# Fitting a minibinder to a SnoaL-like polyketide cyclase

The target's chain ends in an isoleucine, the tip of a short, greasy tail whose backbone can pair with a binder strand. That target is a SnoaL-like polyketide cyclase from Actinomycetes, and our binder is a 66-residue miniprotein. Every structure and binding change here is a computed prediction, and none has been measured.

Target sequence: MNSFVRQILRLWDEPIVDWAAAETAFHAVYADPVVVNDVKLAVPDLVSRALALQETYEGRTTDIIESFESDGRIALAVRMRGRHVGALATPLGPVAPTGRMVEIRVVDLLTVSGGRVTAITTLSDELSLLRQLDAVALI

Starting binder: PKRYDFPPFSVTAFLPGEKPDSDDPRVQLKIETAGGFDLDNLSLEQFEEFAAGFRQVLRDALARLQ

In the starting model, binder Val27 and Leu29 form backbone hydrogen bonds with the target's tail at Ala137 and Ile139. The binder's helix lies across target strand residues, including Val107 and Leu123, and a target helix bearing Leu127. Each round changes the current lead, the best binder so far.

## The target's tail and helix

Q: Is the variant with Arg26 to Met and Phe50 to Tyr a weaker or stronger partner for the target?

A: Much weaker, the prediction says. In the starting design, Arg26 reaches from a binder loop along target residues Asp134 to Ala137 and forms a salt bridge with Asp134. Phe50, on the binder's helix, rests against target Leu127. The variant cannot be placed reliably, and this round alone cannot divide the blame.

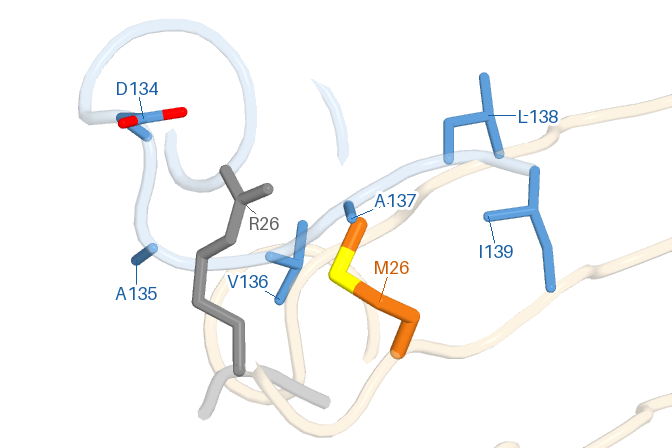
Arg26 to Met, overlaid on the earlier pose near target Asp134 to Ile139, with the old side chain gray, the new one orange and target residues blue. Each close-up shows one of several predicted models, with close polar atoms joined by dashes; the text goes by what most predictions agree on, which may be fewer bonds.

Q: Suppose we change Gln28 to Val and Phe54 to Met. What happens to binding?

A: Predicted binding falls sharply. Gln28, in the binder's third strand, touches target Ile139, while binder Phe54 covers Glu126 and Leu127 on the target's helix. Flexible methionine may replace a flat ring poorly, but we have two changes and no dependable arrangement to inspect.

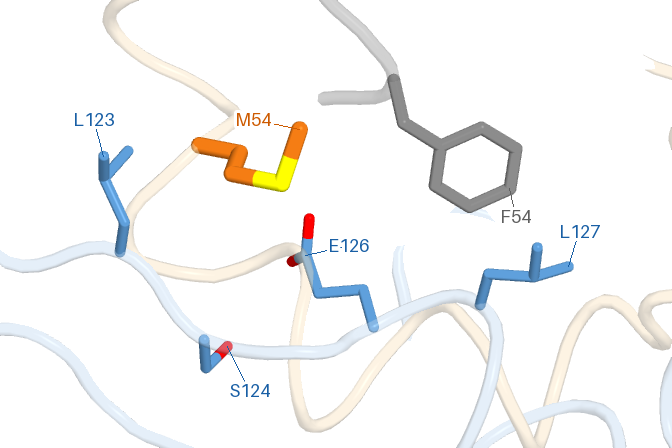
Phe54 to Met, overlaid on the earlier pose beside target Leu123, Ser124, Glu126 and Leu127.

Q: Tighter or looser binding after Phe50 to Tyr alone?

A: Far looser, as modelled, with no clear binding position. Tyrosine adds just a hydroxyl to the ring that meets target Leu127, and burying that polar group may be costly. This change could account for the first round by itself, leaving the effect of binder Met26 unknown.

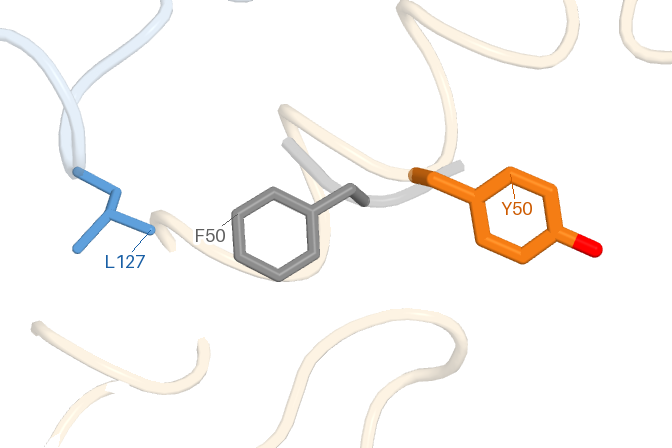
Phe50 to Tyr, overlaid on the earlier pose beside target Leu127.

Q: How does Asp24 to Ile compare with the current lead?

A: It is predicted to underperform badly. Asp24 sits in a binder loop and only grazes target Ala137, and the variant's placement is uncertain. So faint a contact does not explain the loss, though the aspartate might help shape its own loop.

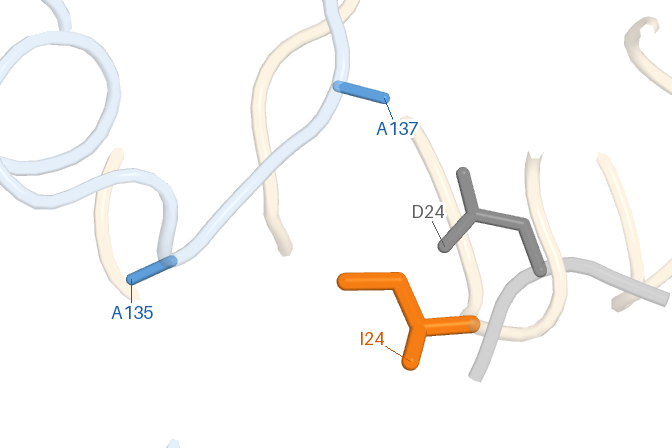
Asp24 to Ile, overlaid on the earlier pose near target Ala135 and Ala137.

## The target's strands and the base of its tail

Q: Does Glu48 to Asp make the binder hold the target better?

A: No, it is expected to bind worse. Glu48, on the binder's helix, lies against target Val107 and Leu123. Aspartate keeps only Leu123, and binder Leu58 also loses touch with target Glu126. Glutamate's extra carbon probably matters, since aspartate offers this nonpolar patch the same charge with less hydrocarbon.

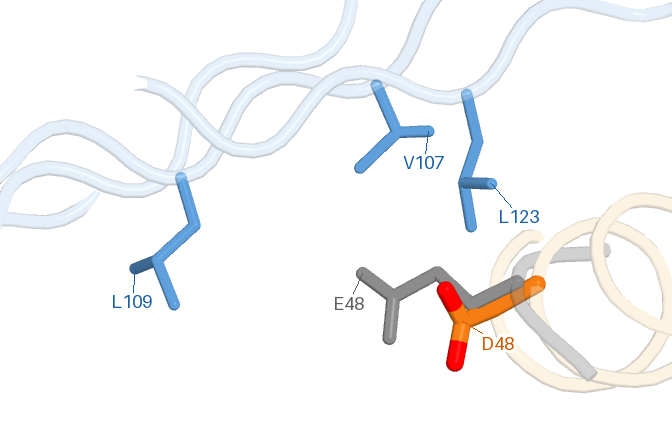
Glu48 to Asp, with target Val107, Leu109 and Leu123.

Q: Does Arg26 to His make a weaker or stronger partner?

A: A far weaker one, by the calculation, which finds no settled complex. Histidine is shorter and mostly uncharged, so it probably cannot reproduce arginine's reach along the target's tail or its pairing with Asp134 there.

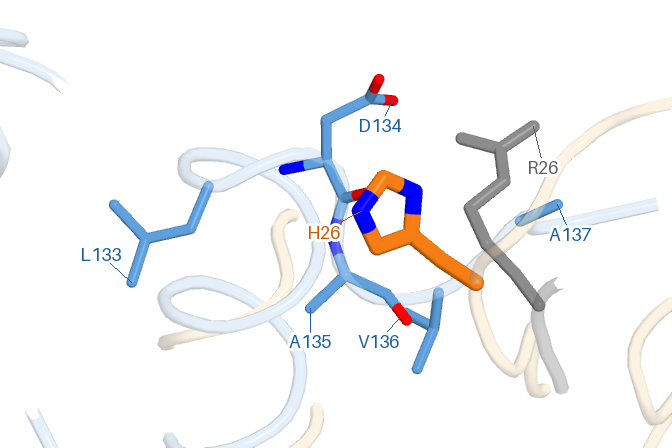
Arg26 to His, overlaid on the earlier pose near target Leu133 to Ala137.

Q: What happens to binding if we change Arg26 to Lys?

A: Computed binding drops steeply, and the binder's position is again unresolved. Lysine keeps the positive charge, so charge alone seems insufficient. Arginine's flat, hydrogen-bonding guanidinium group may fit the target's tail better, or may brace the binder's loop.

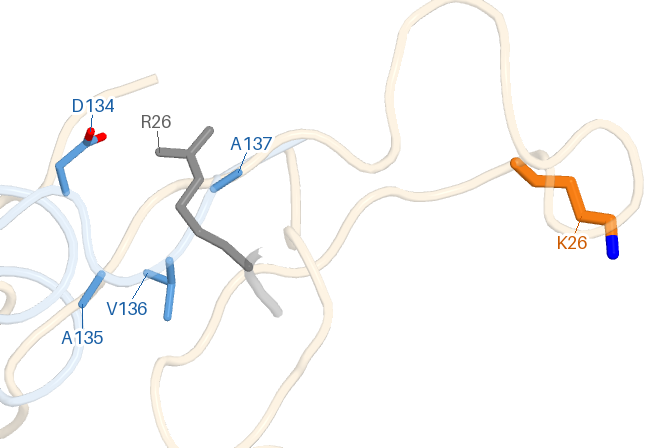
Arg26 to Lys, overlaid on the earlier pose near target Asp134 to Ala137.

Q: Tighter or looser after Thr33 to Ala?

A: Much looser, in the prediction. Thr33, in the binder's third strand, has no lasting contact with the target, and the variant gives no trustworthy complex, so contacts offer no explanation. Threonine favors strands more than alanine does, which may matter for the binder's fold.

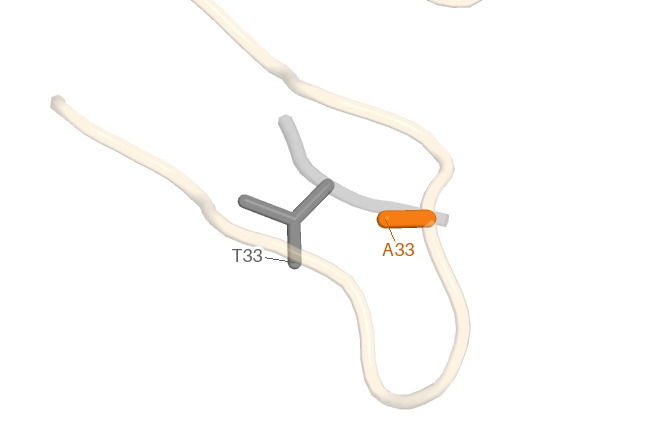
Thr33 to Ala, overlaid on the earlier pose, with no target residue near enough to draw.

Q: How does Arg26 to Val measure up against the current lead?

A: It is predicted to fall far short, and it cannot be positioned with confidence. Valine is nonpolar like most of the target's tail, but it is short and has no charge to offer target Asp134. Together with histidine and lysine, it suggests that arginine's length and head group both count.

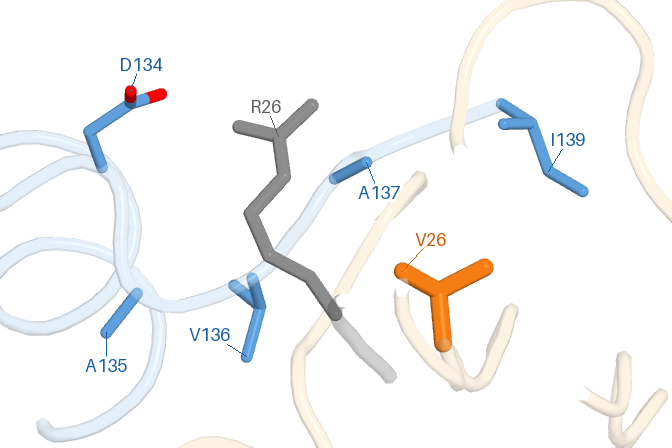
Arg26 to Val, overlaid on the earlier pose near target Asp134 to Ala137 and Ile139.

Q: Does Glu48 to Ile improve binding?

A: Yes, predicted binding goes up greatly, and this variant replaces the starting design as the current lead. Isoleucine touches the same target residues as glutamate, Val107 and Leu123, while binder Leu42 gains a backbone hydrogen bond to target Arg105. The likely advantage is that a branched hydrocarbon covers the greasy patch without pulling a charge out of water. Notice that the same neighbors can make a very different interaction.

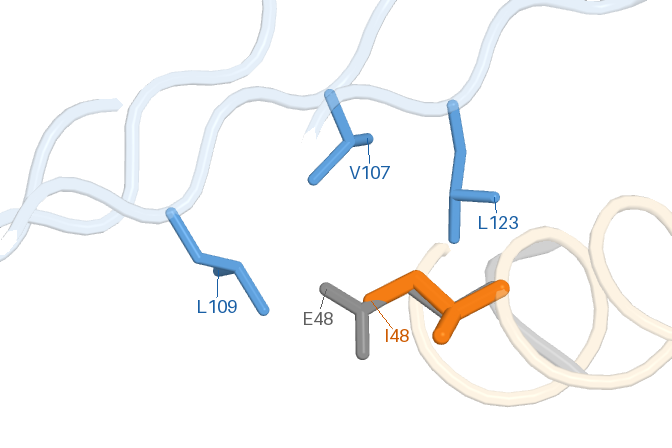
Glu48 to Ile, with target Val107, Leu109 and Leu123.

## The binder's loops and the middle of its helix

Q: With Pro8 to Asn and Gly35 to Pro, is the binder a weaker or stronger partner?

A: Stronger, according to the model, and both changes join Ile48 in the current lead. Neither loop position steadily touches the target, before or after. Elsewhere, binder Leu44 gains contact with target Phe68 and Val107, while binder Asp40 loses its salt bridge to target Arg131. Proline may stiffen the loop leading to the helix, but neither change is tested alone.

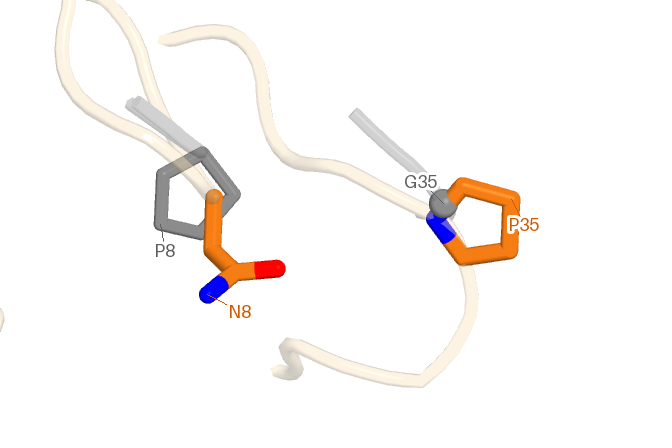
Pro8 to Asn and Gly35 to Pro, with no target residue near enough to draw.

Q: Suppose we introduce Leu42 to Glu and Ile48 to Tyr. What happens to binding?

A: Predicted binding decreases, so neither is kept. Binder position 42 trades its backbone hydrogen bond to target Arg105 for a salt bridge with target Arg79, and binder Asn41 takes up a backbone bond to Arg105. Tyr48 keeps target Leu123 but meets Leu109 in place of Val107. The bulky ring may fit less well, though the glutamate could also be responsible.

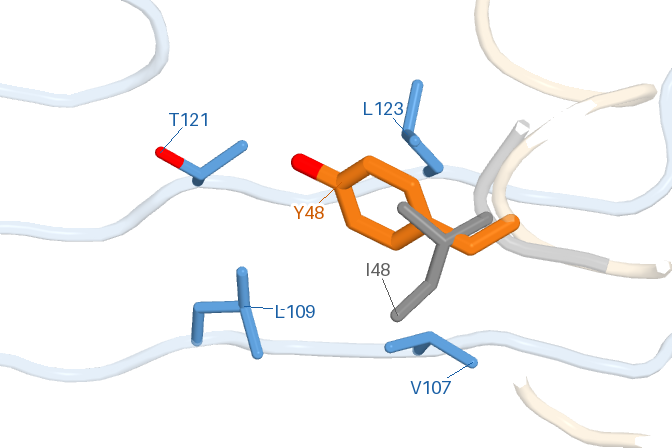
Ile48 to Tyr, with target Val107, Leu109, Thr121 and Leu123.

Q: Tighter or looser after Ala52 to Leu?

A: Neither, really, as computed, so alanine stays. Either side chain on the binder's helix touches target Leu123. Binder Arg26 gains a hydrogen bond to the backbone of target Asp134, and binder Leu65 reaches target Leu92, but binder Leu44 leaves target Phe68 and Val107. These shifts may cancel.

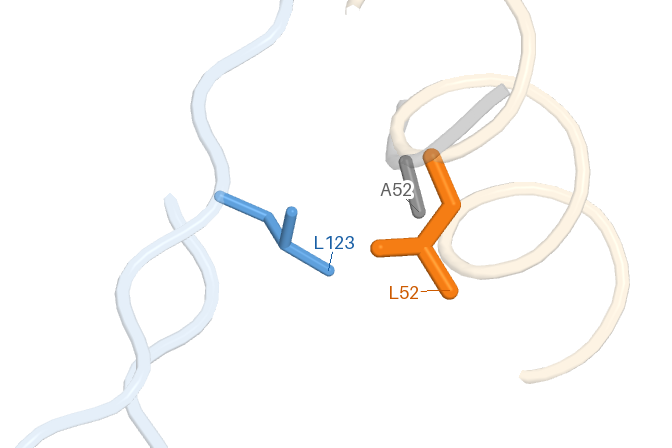
Ala52 to Leu, with target Leu123.

## The ends of the binder's helix and its paired strand

Q: How does Leu62 to Gly fare against the current lead?

A: It is predicted to do better, and it is carried forward. Leu62, late in the binder's helix, leans on target Pro91, whereas glycine only brushes Pro91 and Leu92. Meanwhile, binder Leu65 gains contact with target Leu92. Glycine usually destabilizes helices, but removing bulk here may let the helix end settle against the target's loop.

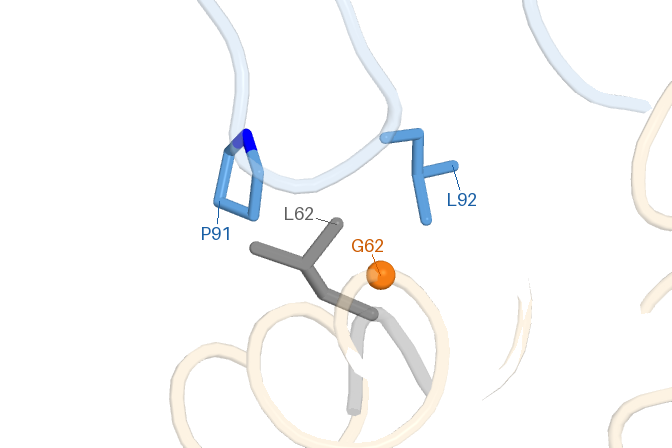
Leu62 to Gly, with target Pro91 and Leu92.

Q: Do Phe47 to Ile and Phe50 to Tyr together improve binding?

A: No, modelled binding is far worse. Binder Phe47 spans target Arg105, Val107, Ser124 and Asp125, while isoleucine scarcely reaches the first two. Tyr50 still meets target Leu127. Binder Ile31, Leu42 and Phe54 also lose their respective links to target Leu127, Arg105 and Glu126. Losing the ring at 47 plausibly hurts, but Tyr50 alone is damaging in the starting design, so we cannot assign the loss to isoleucine.

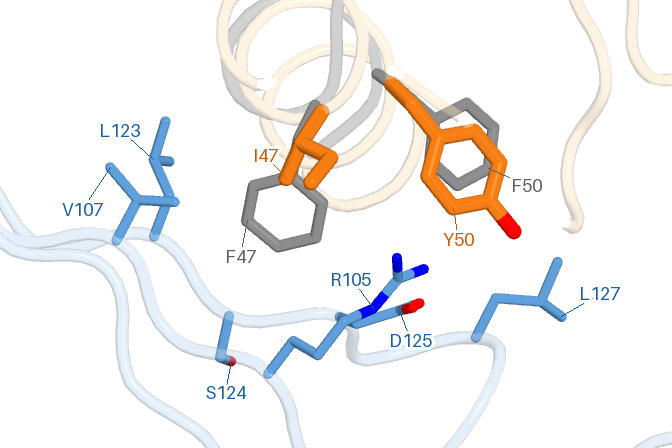
Phe47 to Ile and Phe50 to Tyr, with target residues including Arg105, Val107, Asp125 and Leu127.

Q: Is the Gln28 to Tyr variant a weaker or stronger partner?

A: Apparently neither, in the prediction, and glutamine stays. Tyrosine keeps target Ile139 and adds Ala137. Binder Leu29 gains target Leu138, while binder Lys19 loses target Ile139. Perhaps the extra side-chain contact adds little where backbone pairing already holds the strand.

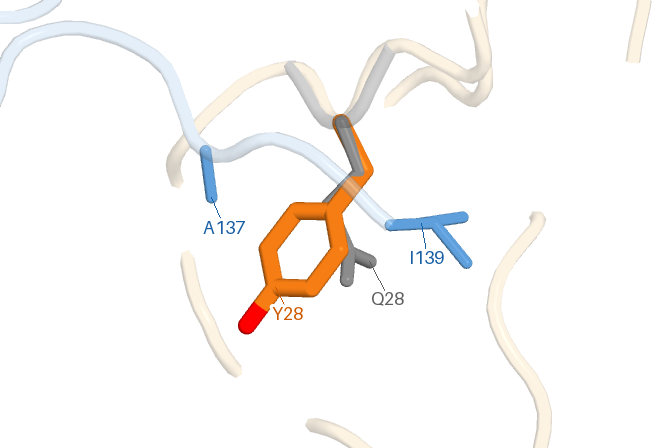
Gln28 to Tyr, with target Ala137 and Ile139.

## The whole interface

The best design carries Pro8 to Asn, Gly35 to Pro, Glu48 to Ile and Leu62 to Gly. It is predicted to bind far better than the start, with a confidently modelled interface.

Final binder: PKRYDFPNFSVTAFLPGEKPDSDDPRVQLKIETAPGFDLDNLSLEQFIEFAAGFRQVLRDAGARLQ

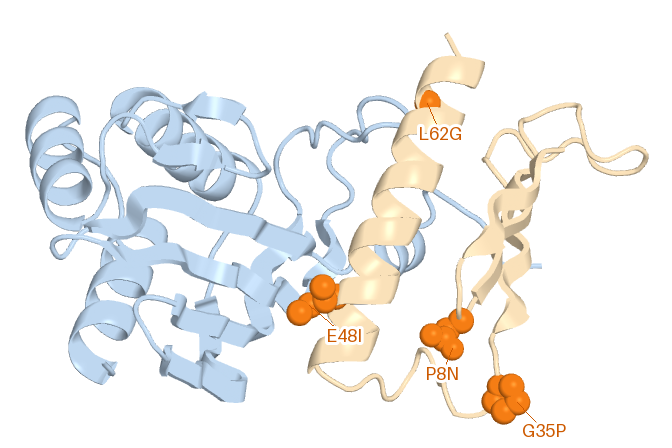
The final complex, with the target pale blue, the binder pale orange and side chains that differ from the start as orange spheres.

What does this target want from a binder? The predictions favor backbone pairing with its tail through binder positions 27 and 29, with arginine at 26. In the final model that arginine lies along the tail without its salt bridge, another hint that it supplies more than charge.

On the binder's helix, they favor a branched nonpolar side chain at 48 facing target Val107, Leu109 and Leu123, phenylalanine at 50 against target Leu127, and little bulk at 62, with binder Leu65 meeting target Leu92. Binder Phe47 and Phe54 look worth keeping, as do Asn8 and Pro35, although each is tested only alongside another change.

The predictions argue against an acidic residue at binder position 48, a hydroxyl on the ring at 50, and substitutes for Arg26. They also counsel care with binder Asp24 and Thr33, where a change can be very costly despite little or no contact with the target.